The target is a DUF3297 family protein from Limnohabitans, or possibly one domain of it, and the binder is a 120-residue nanobody.

Target sequence: MTDTTRPELPDHLSIDPRSPHFVAAIFEHDIGIRFNGKERADVEEYCISEGWIKVPAGKTVDRKGNPLMLKLKGKVEAFYK

Starting nanobody: EVQLVESGGGLVQPGGSLRLSCAASGFTFSLYNYAWFRQAPGKEREFVAESRYGRPITYGASVVGRFTMSRDDSKNTVYLQMNSLRAEDTAVYYCAAGSLFSSSGSYAYWGQGTLVTVSS

Computed backbone of the complex, before any changes:
């Protein structure tokens, strides 16, 4: 029936609304990211085909005070809950 | 490093109030989901409250109507206002955070906890 409003999860997605890879409608739903078989709750951007996620680098920030990101290579799965 | 630092715990009499704070750093505050949990001695960790993007705040059944969660993005801080405190609210209270990609109940970052003791 017609009540699914969940868009397909794209290959490349970011939580940052300033990113060209941000899709606001997706975040109306619960999303999980699995990296190398383990669910992670610190993912800020992923790309499934290129096999990476971006997570905060911790206390390092750029010159505007934005957190720097680490890109981790591995197997990425994205899913709705 | 990502940090969540709770504060505001202490000793309070039954019926009293406390306000807990959770200062967050190391990620963009507005792009994360937050929760409060608590753990009393000898008990499992219990859900208290959760703030998820675009959703109403949810509360555990044992605290609904007495506790109010809020957040102030300008201060990178999450709050838990605890009213009508009871002895059974005695616990270490933890702040937790996960990105907007985290599923409900899944958190990457946890604070060290702040102790709340409700006793005469």
């Amino acid at each position: 029936m017609t009540d699914t409003t969940r868009p397909e999860l794209p290959d490349h997605l970011s939580i940052d609304p300033r990113s060209p890879h941000f899709v606001a409608a997706i975040f109306e739903h619960d999303i999980g990211i699995r990296f190398n078989g383990k669910e992670r709750a610190d993912v800020e951007e992923y790309c499934i085909s290129e096999g990476w996620i971006k997570v905060p680098a911790g206390k390092t920030v750029d010159r505007k005070g934005n957190p720097l990101m680490l890109k981790l290579k591995g197997k990425v799965e994205a899913f709705y809950k | 490093e990502v940090q969540l630092v709770e504060s505001g715990g202490g000793l309070v009499q039954p019926g009293g109030s406390l306000r807990l704070s959770c200062a967050a750093s190391g990620f963009t505050f507005s792009l994360y989901n937050y929760a409060w949990f608590r753990q009393a001695p000898g008990k499992e960790r219990e859900f208290v409250a959760e703030s998820r993007y675009g959703r109403p705040i949810t509360y555990g059944a044992s605290v609904v109507g007495r506790f109010t969660m809020s957040r102030d993005d300008s201060k990178n801080t999450v709050y838990l206002q605890m009213n009508s405190l009871r002895a059974e609210d005695t616990a270490v209270y933890y702040c937790a955070a996960g990105s907007l990609f985290s599923s409900s109940g899944s958190y990457a970052y946890w604070g060290q906890g702040t102790l709340v003791t409700v006793s005469s």

Residues are numbered sequentially along each chain, without an antibody numbering scheme. The target's site has a hydrophobic patch made of Ile15, Phe27, Ile31, Val43 and Tyr46, bordered by the acidic Asp30, Glu39, Asp42 and Glu44. The nanobody's CDR3 loop covers the patch, while CDR2 meets Asp30 and CDR1 meets Glu44. All structures and binding outcomes here come from computed models of the complex and their scores, not from measurement.

What happens when the binder's Phe101, in CDR3, is swapped to Leu?

Result: Predicted affinity is much higher, and this variant becomes the best design so far. Leucine keeps the contacts with the target's Ile15, Phe27, Ile31, Val43 and Tyr46, giving up only Ser14 and Glu45. Nearby, the binder's Ser104 gains hydrogen bonds to Asp30 and Lys81, although its Arg55 loses a salt bridge to Asp30. The smaller, more flexible side chain may let the loop settle better into the patch.

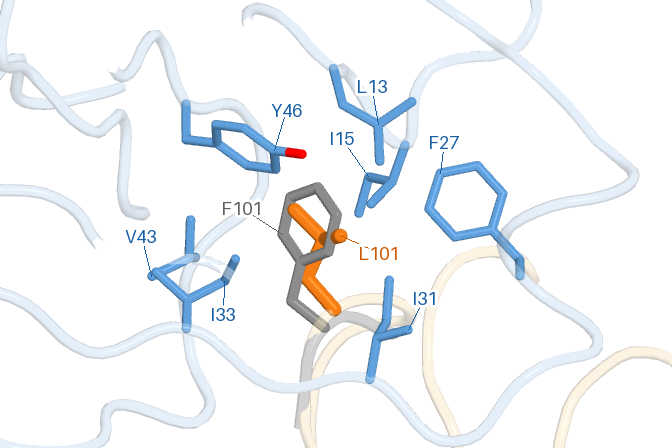
Phe101 to Leu, with the old side chain in gray, the new one in orange, and target residues including Ile15, Phe27 and Ile31 in blue. These views use one predicted model apiece and draw its polar contacts as dashes; only those that persist from model to model count as bonds in the text.

How does swapping Tyr109 to Trp, at the end of CDR3, fare?

Result: The score is essentially unchanged, so Tyr109 stays. Both rings rest against the target's Asp42. Tryptophan also reaches Pro56, but that extra contact seems to count for little.

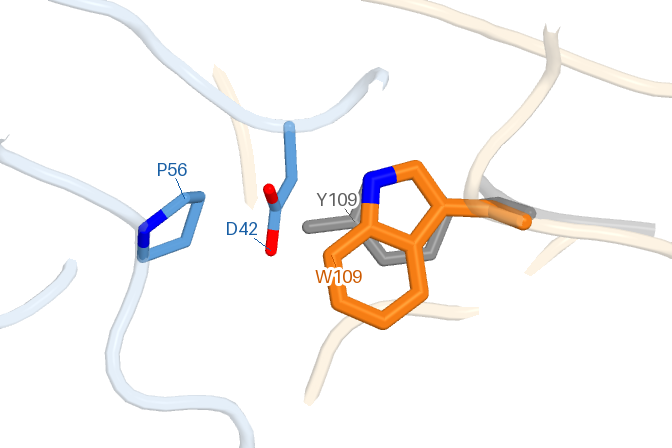
Tyr109 to Trp, beside the target's Asp42 and Pro56.

What does Ser104 to Lys do in CDR3?

Result: Predicted affinity is lower, and serine is kept. Lysine might seem a natural partner for the target's Asp30, yet no salt bridge forms. The serine's side-chain hydrogen bond to Asp30 disappears, as does the backbone bond from this position to Lys81. A nearby opposite charge probably helps only if the geometry lets the two pair.

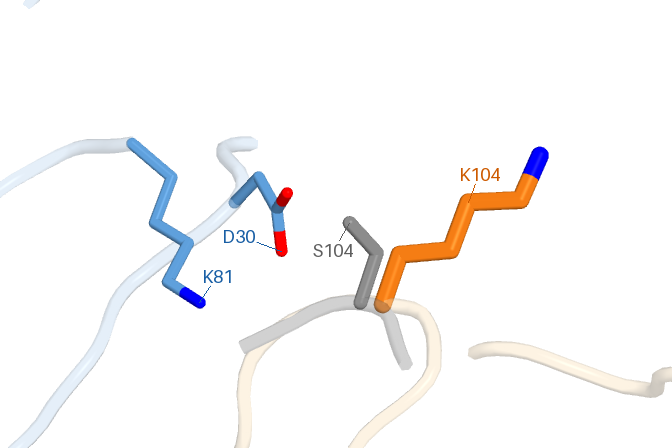
Ser104 to Lys, with the target's Asp30 and Lys81.

In CDR1, what follows from swapping Gly26 to Tyr?

Result: This variant is superior by the score, and Tyr26 is carried forward. Glycine only grazes the target's Pro67, whereas tyrosine lies against Gly58 and Lys59. A flat ring suits exposed backbone and the hydrocarbon stretch of a lysine, so it plausibly extends the interface.

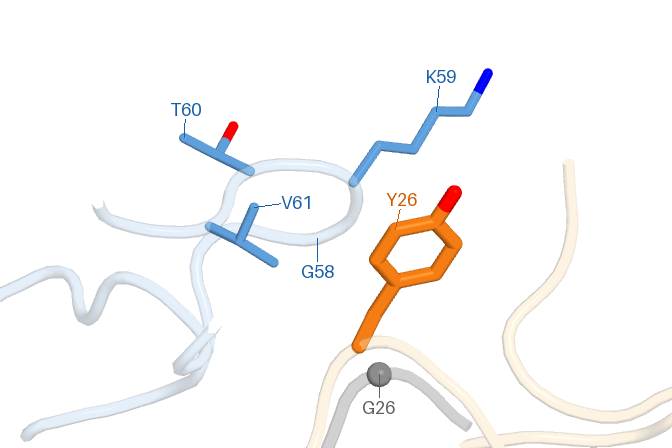
Gly26 to Tyr, near the target's Gly58, Lys59, Thr60 and Val61.

What if CDR3 takes both Leu101 to Val and Ser106 to Pro?

Result: Predicted affinity is far lower, and neither swap is kept. The model cannot place this binder reliably, so there are no new contacts to read. Valine may be too short for the patch that leucine fills, or proline may distort the loop from a position that scarcely meets the target. Either could be responsible.

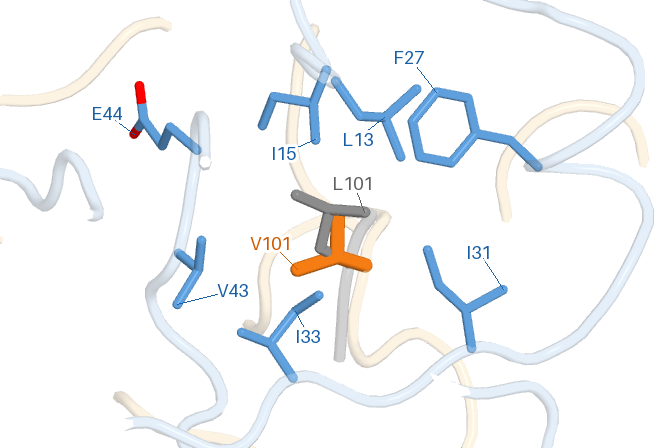
Leu101 to Val, among target residues including Ile15, Phe27, Ile31 and Val43.

How do Ser103 to Phe and Ser106 to Asn work together in the same loop?

Result: Predicted affinity is higher, and both swaps join the best design so far. Phe103 gives up serine's hydrogen bond to the target's Glu39 but spreads across Asp30, Ile31, Gly32, Glu39 and Lys81, keeping the backbone bond to Ile31. Asn106 settles against Ala41.

Elsewhere in the binder, Ser102 adds a second backbone bond to Ile31 and Arg55 regains its salt bridge, while Ser104 loses its side-chain bond to Asp30. The loop appears better seated along the target's strand, though the credit cannot be divided between the swaps.

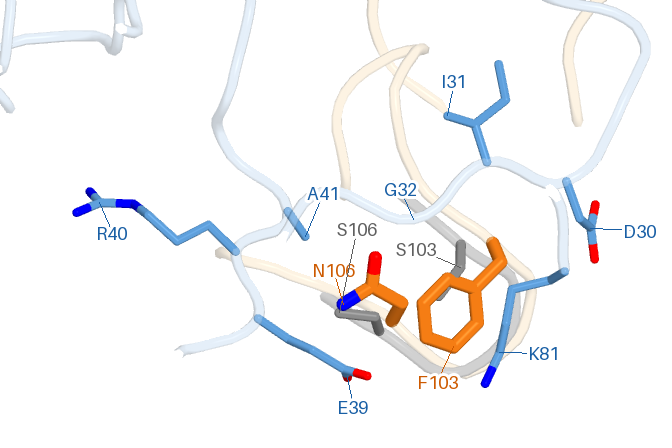
Ser103 to Phe and Ser106 to Asn, with target residues including Ile31, Gly32, Glu39 and Ala41.

What comes of Leu100 to Phe, also in CDR3?

Result: Predicted affinity is about level, and Leu100 remains. Both side chains touch the target's Ile15 and Phe27. This position seems to accept either hydrophobic shape, and the ring finds no additional partner.

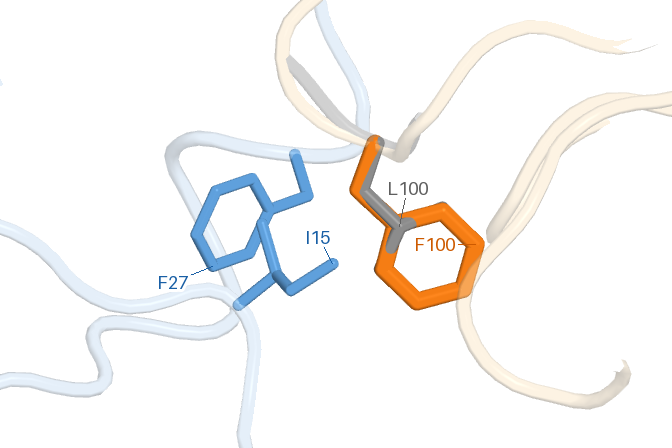
Leu100 to Phe, next to the target's Ile15 and Phe27.

What is the effect of pairing Gly98 to Tyr with Leu101 to Asn in CDR3?

Result: The variant is far inferior by the score and is set aside. No dependable bound arrangement emerges. Asparagine is close to leucine in size, but burying its polar amide in a hydrophobic patch would be costly. Tyrosine could also crowd the loop where glycine only brushes the target's Ala41, so the cause is uncertain.

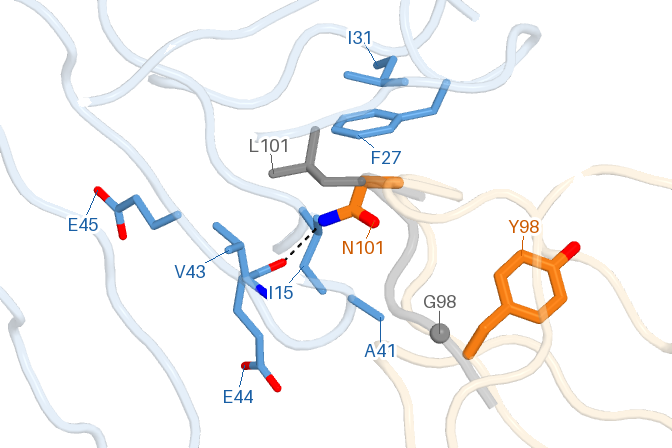
Leu101 to Asn and Gly98 to Tyr, with target residues including Ile15, Ile31, Ala41 and Val43.

What happens when the binder's Phe27 becomes Trp and its Tyr32 becomes Arg, both in CDR1?

Result: The pair gives lower predicted affinity and is dropped. Arg32 forms a salt bridge with the target's Glu44, replacing tyrosine's hydrogen bond and packing. Trp27, like the phenylalanine before it, makes little contact. The binder's Tyr26 loses Gly58 and its Leu31 loses Ile15, suggesting a shift in CDR1 that the salt bridge does not repay.

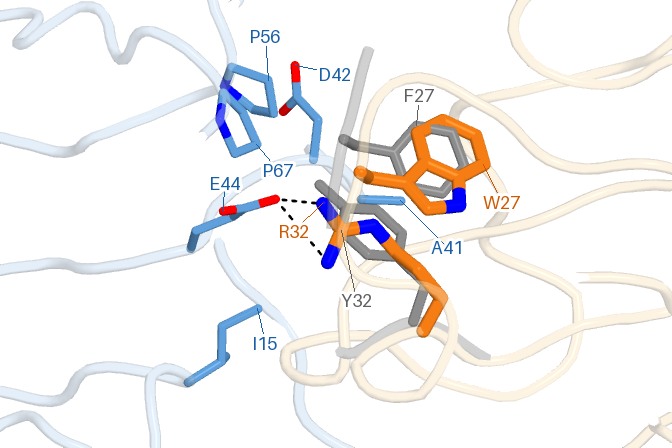
Tyr32 to Arg and the binder's Phe27 to Trp, with target residues including Glu44, Pro56 and Pro67.

How does the design respond to Phe103 to Pro in CDR3?

Result: It is inferior by the score, so Phe103 stays. Proline still touches the target's Asp30, Ile31 and Lys81, but no longer Gly32 or Glu39. It also has no backbone NH to donate, and the backbone bond to Ile31 is lost. Both losses probably matter.

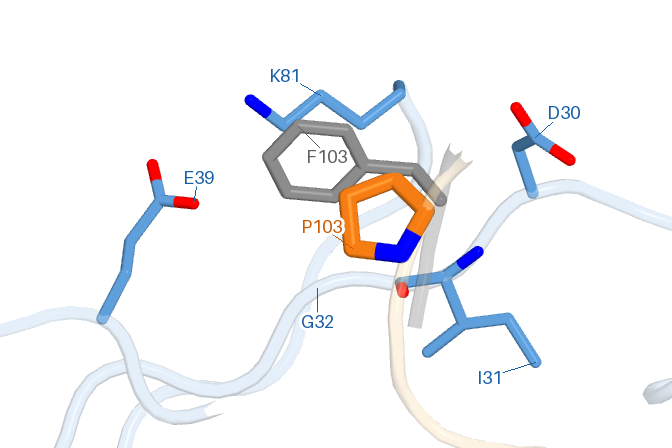
Phe103 to Pro, with the target's Asp30, Ile31, Gly32, Glu39 and Lys81.

What about Ser99 to Gly together with Ser104 to Ala, two CDR3 swaps?

Result: Predicted affinity is much lower, and both serines are retained. Gly99 keeps the backbone bond to the target's Ala41 but loses the contact with Asp42 and the hydrogen bond to Val43's backbone. Ala104 loses its backbone bond to Asp30. The loop thus sheds anchors on both sides of the patch, and their separate costs are unknown.

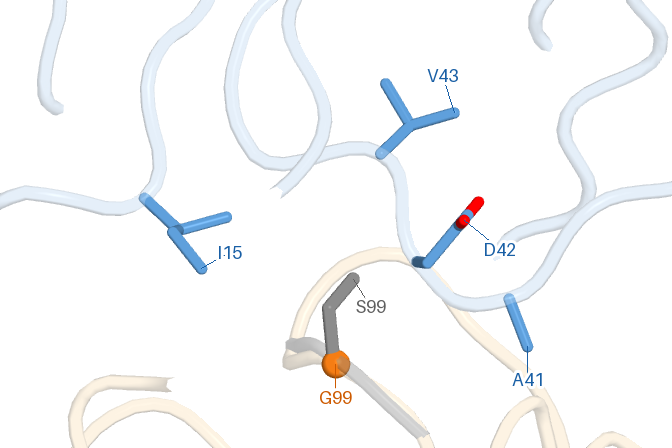
Ser99 to Gly, with the target's Ile15, Ala41, Asp42 and Val43.

What results from Tyr53 to Phe in CDR2 combined with Leu101 to Phe in CDR3?

Result: By the score this variant is far inferior, and it is not adopted. Phe53 keeps the target's Phe27 but loses Glu28. Phe101 touches more residues than leucine does, yet the binder's Phe103 and Ser104 lose their backbone bonds to Ile31 and Asp30. Taken with the first variant, this suggests that a ring at 101 holds the loop away from the target, though the swap at 53 may contribute.

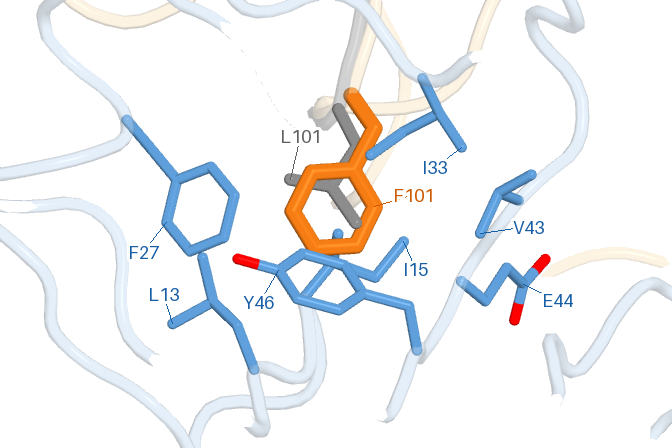
Leu101 to Phe, among target residues including Leu13, Ile15, Phe27 and Tyr46.

What does Ser99 to Gln do on its own in CDR3?

Result: Predicted affinity is far lower, so Ser99 stays. The prediction yields no trustworthy complex. Serine fits closely against the target's Ala41, Asp42 and Val43, bonding to their backbone at two points. Glutamine can also form hydrogen bonds, but is probably too long for this space.

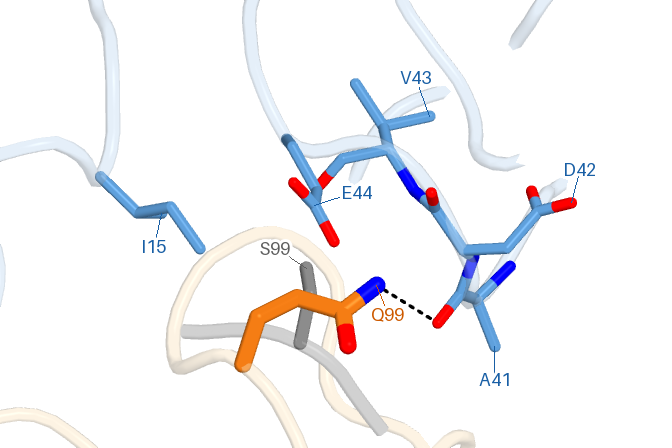
Ser99 to Gln, near the target's Ala41, Asp42, Val43 and Glu44.

How does Asn106 to Trp turn out in CDR3?

Result: The variant is inferior by the score, and Asn106 is kept. Tryptophan maintains the contact with the target's Ala41 and adds Glu39. With nothing visibly lost, the contacts do not explain the decline.

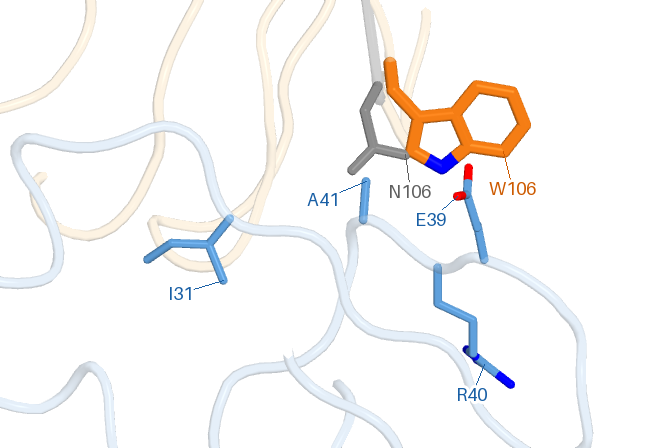
Asn106 to Trp, with the target's Ile31, Glu39, Arg40 and Ala41.

In CDR1, what is the outcome of Tyr26 to Arg?

Result: Predicted affinity is lower, and tyrosine remains. Arginine only skims the target's Gly58, Lys59 and Pro67, and its positive charge may sit poorly beside the lysine. Since glycine also scores below tyrosine here, the ring's close packing seems to be what helps.

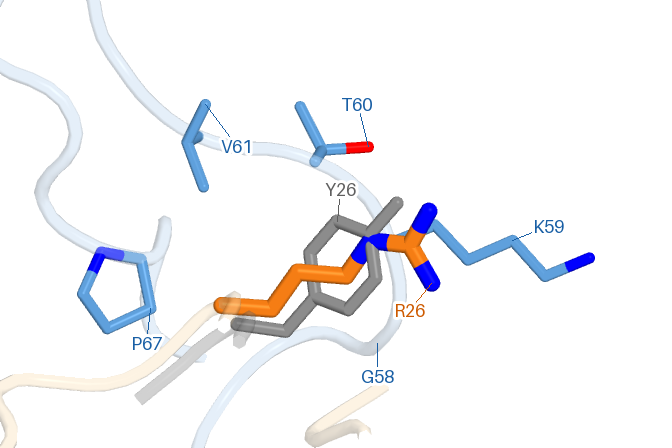
Tyr26 to Arg, with target residues including Gly58, Lys59 and Pro67.

What happens with Phe103 to Tyr in CDR3?

Result: The two designs score about the same, so Phe103 is kept. Tyrosine preserves the ring's contacts and adds a hydrogen bond to the target's Glu39. However, the binder's Ser104 loses its backbone bond to Asp30 and its Asn106 loses Ala41, which may cancel the gain.

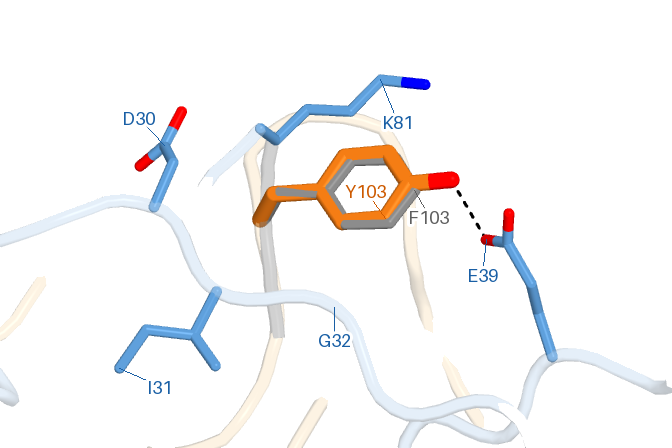
Phe103 to Tyr, with the target's Asp30, Ile31, Gly32, Glu39 and Lys81.

The best design overall carries Gly26 to Tyr, Phe101 to Leu, Ser103 to Phe and Ser106 to Asn. Its predicted affinity is far higher than the starting nanobody's, and its interface is modelled with confidence.

Final sequence: EVQLVESGGGLVQPGGSLRLSCAASYFTFSLYNYAWFRQAPGKEREFVAESRYGRPITYGASVVGRFTMSRDDSKNTVYLQMNSLRAEDTAVYYCAAGSLLSFSGNYAYWGQGTLVTVSS

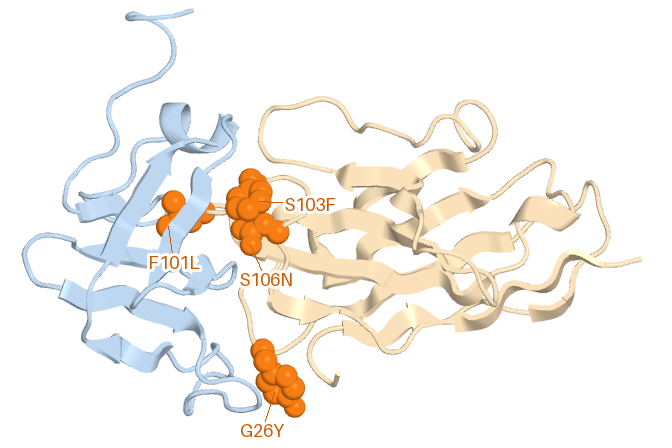
The whole final complex, with the target in pale blue, the binder in pale orange and the side chains that differ from the start as orange spheres.

The predictions favor a CDR3 that fills the target's hydrophobic patch while bonding to the backbone on either side. Leucine is preferred at binder position 101, and leucine or phenylalanine serves at 100. Serine at 99 anchors the loop at the target's Ala41 and Val43, while positions 102 to 104 bond through their backbone to Ile31 and Asp30, with phenylalanine or tyrosine at 103. Around this core, the favored design has Tyr26 against the target's Gly58 and Lys59, Tyr32 at Glu44, and Arg52 and Arg55 paired with Asp30.

The predictions disfavor a long side chain at 99, phenylalanine at 101, proline at 103, lysine at 104, tryptophan at 106 and arginine at 26. Valine and asparagine at 101 are also suspect, though each appears only alongside another swap. Extra contacts alone do not reliably raise predicted affinity, particularly when backbone hydrogen bonds are lost in exchange.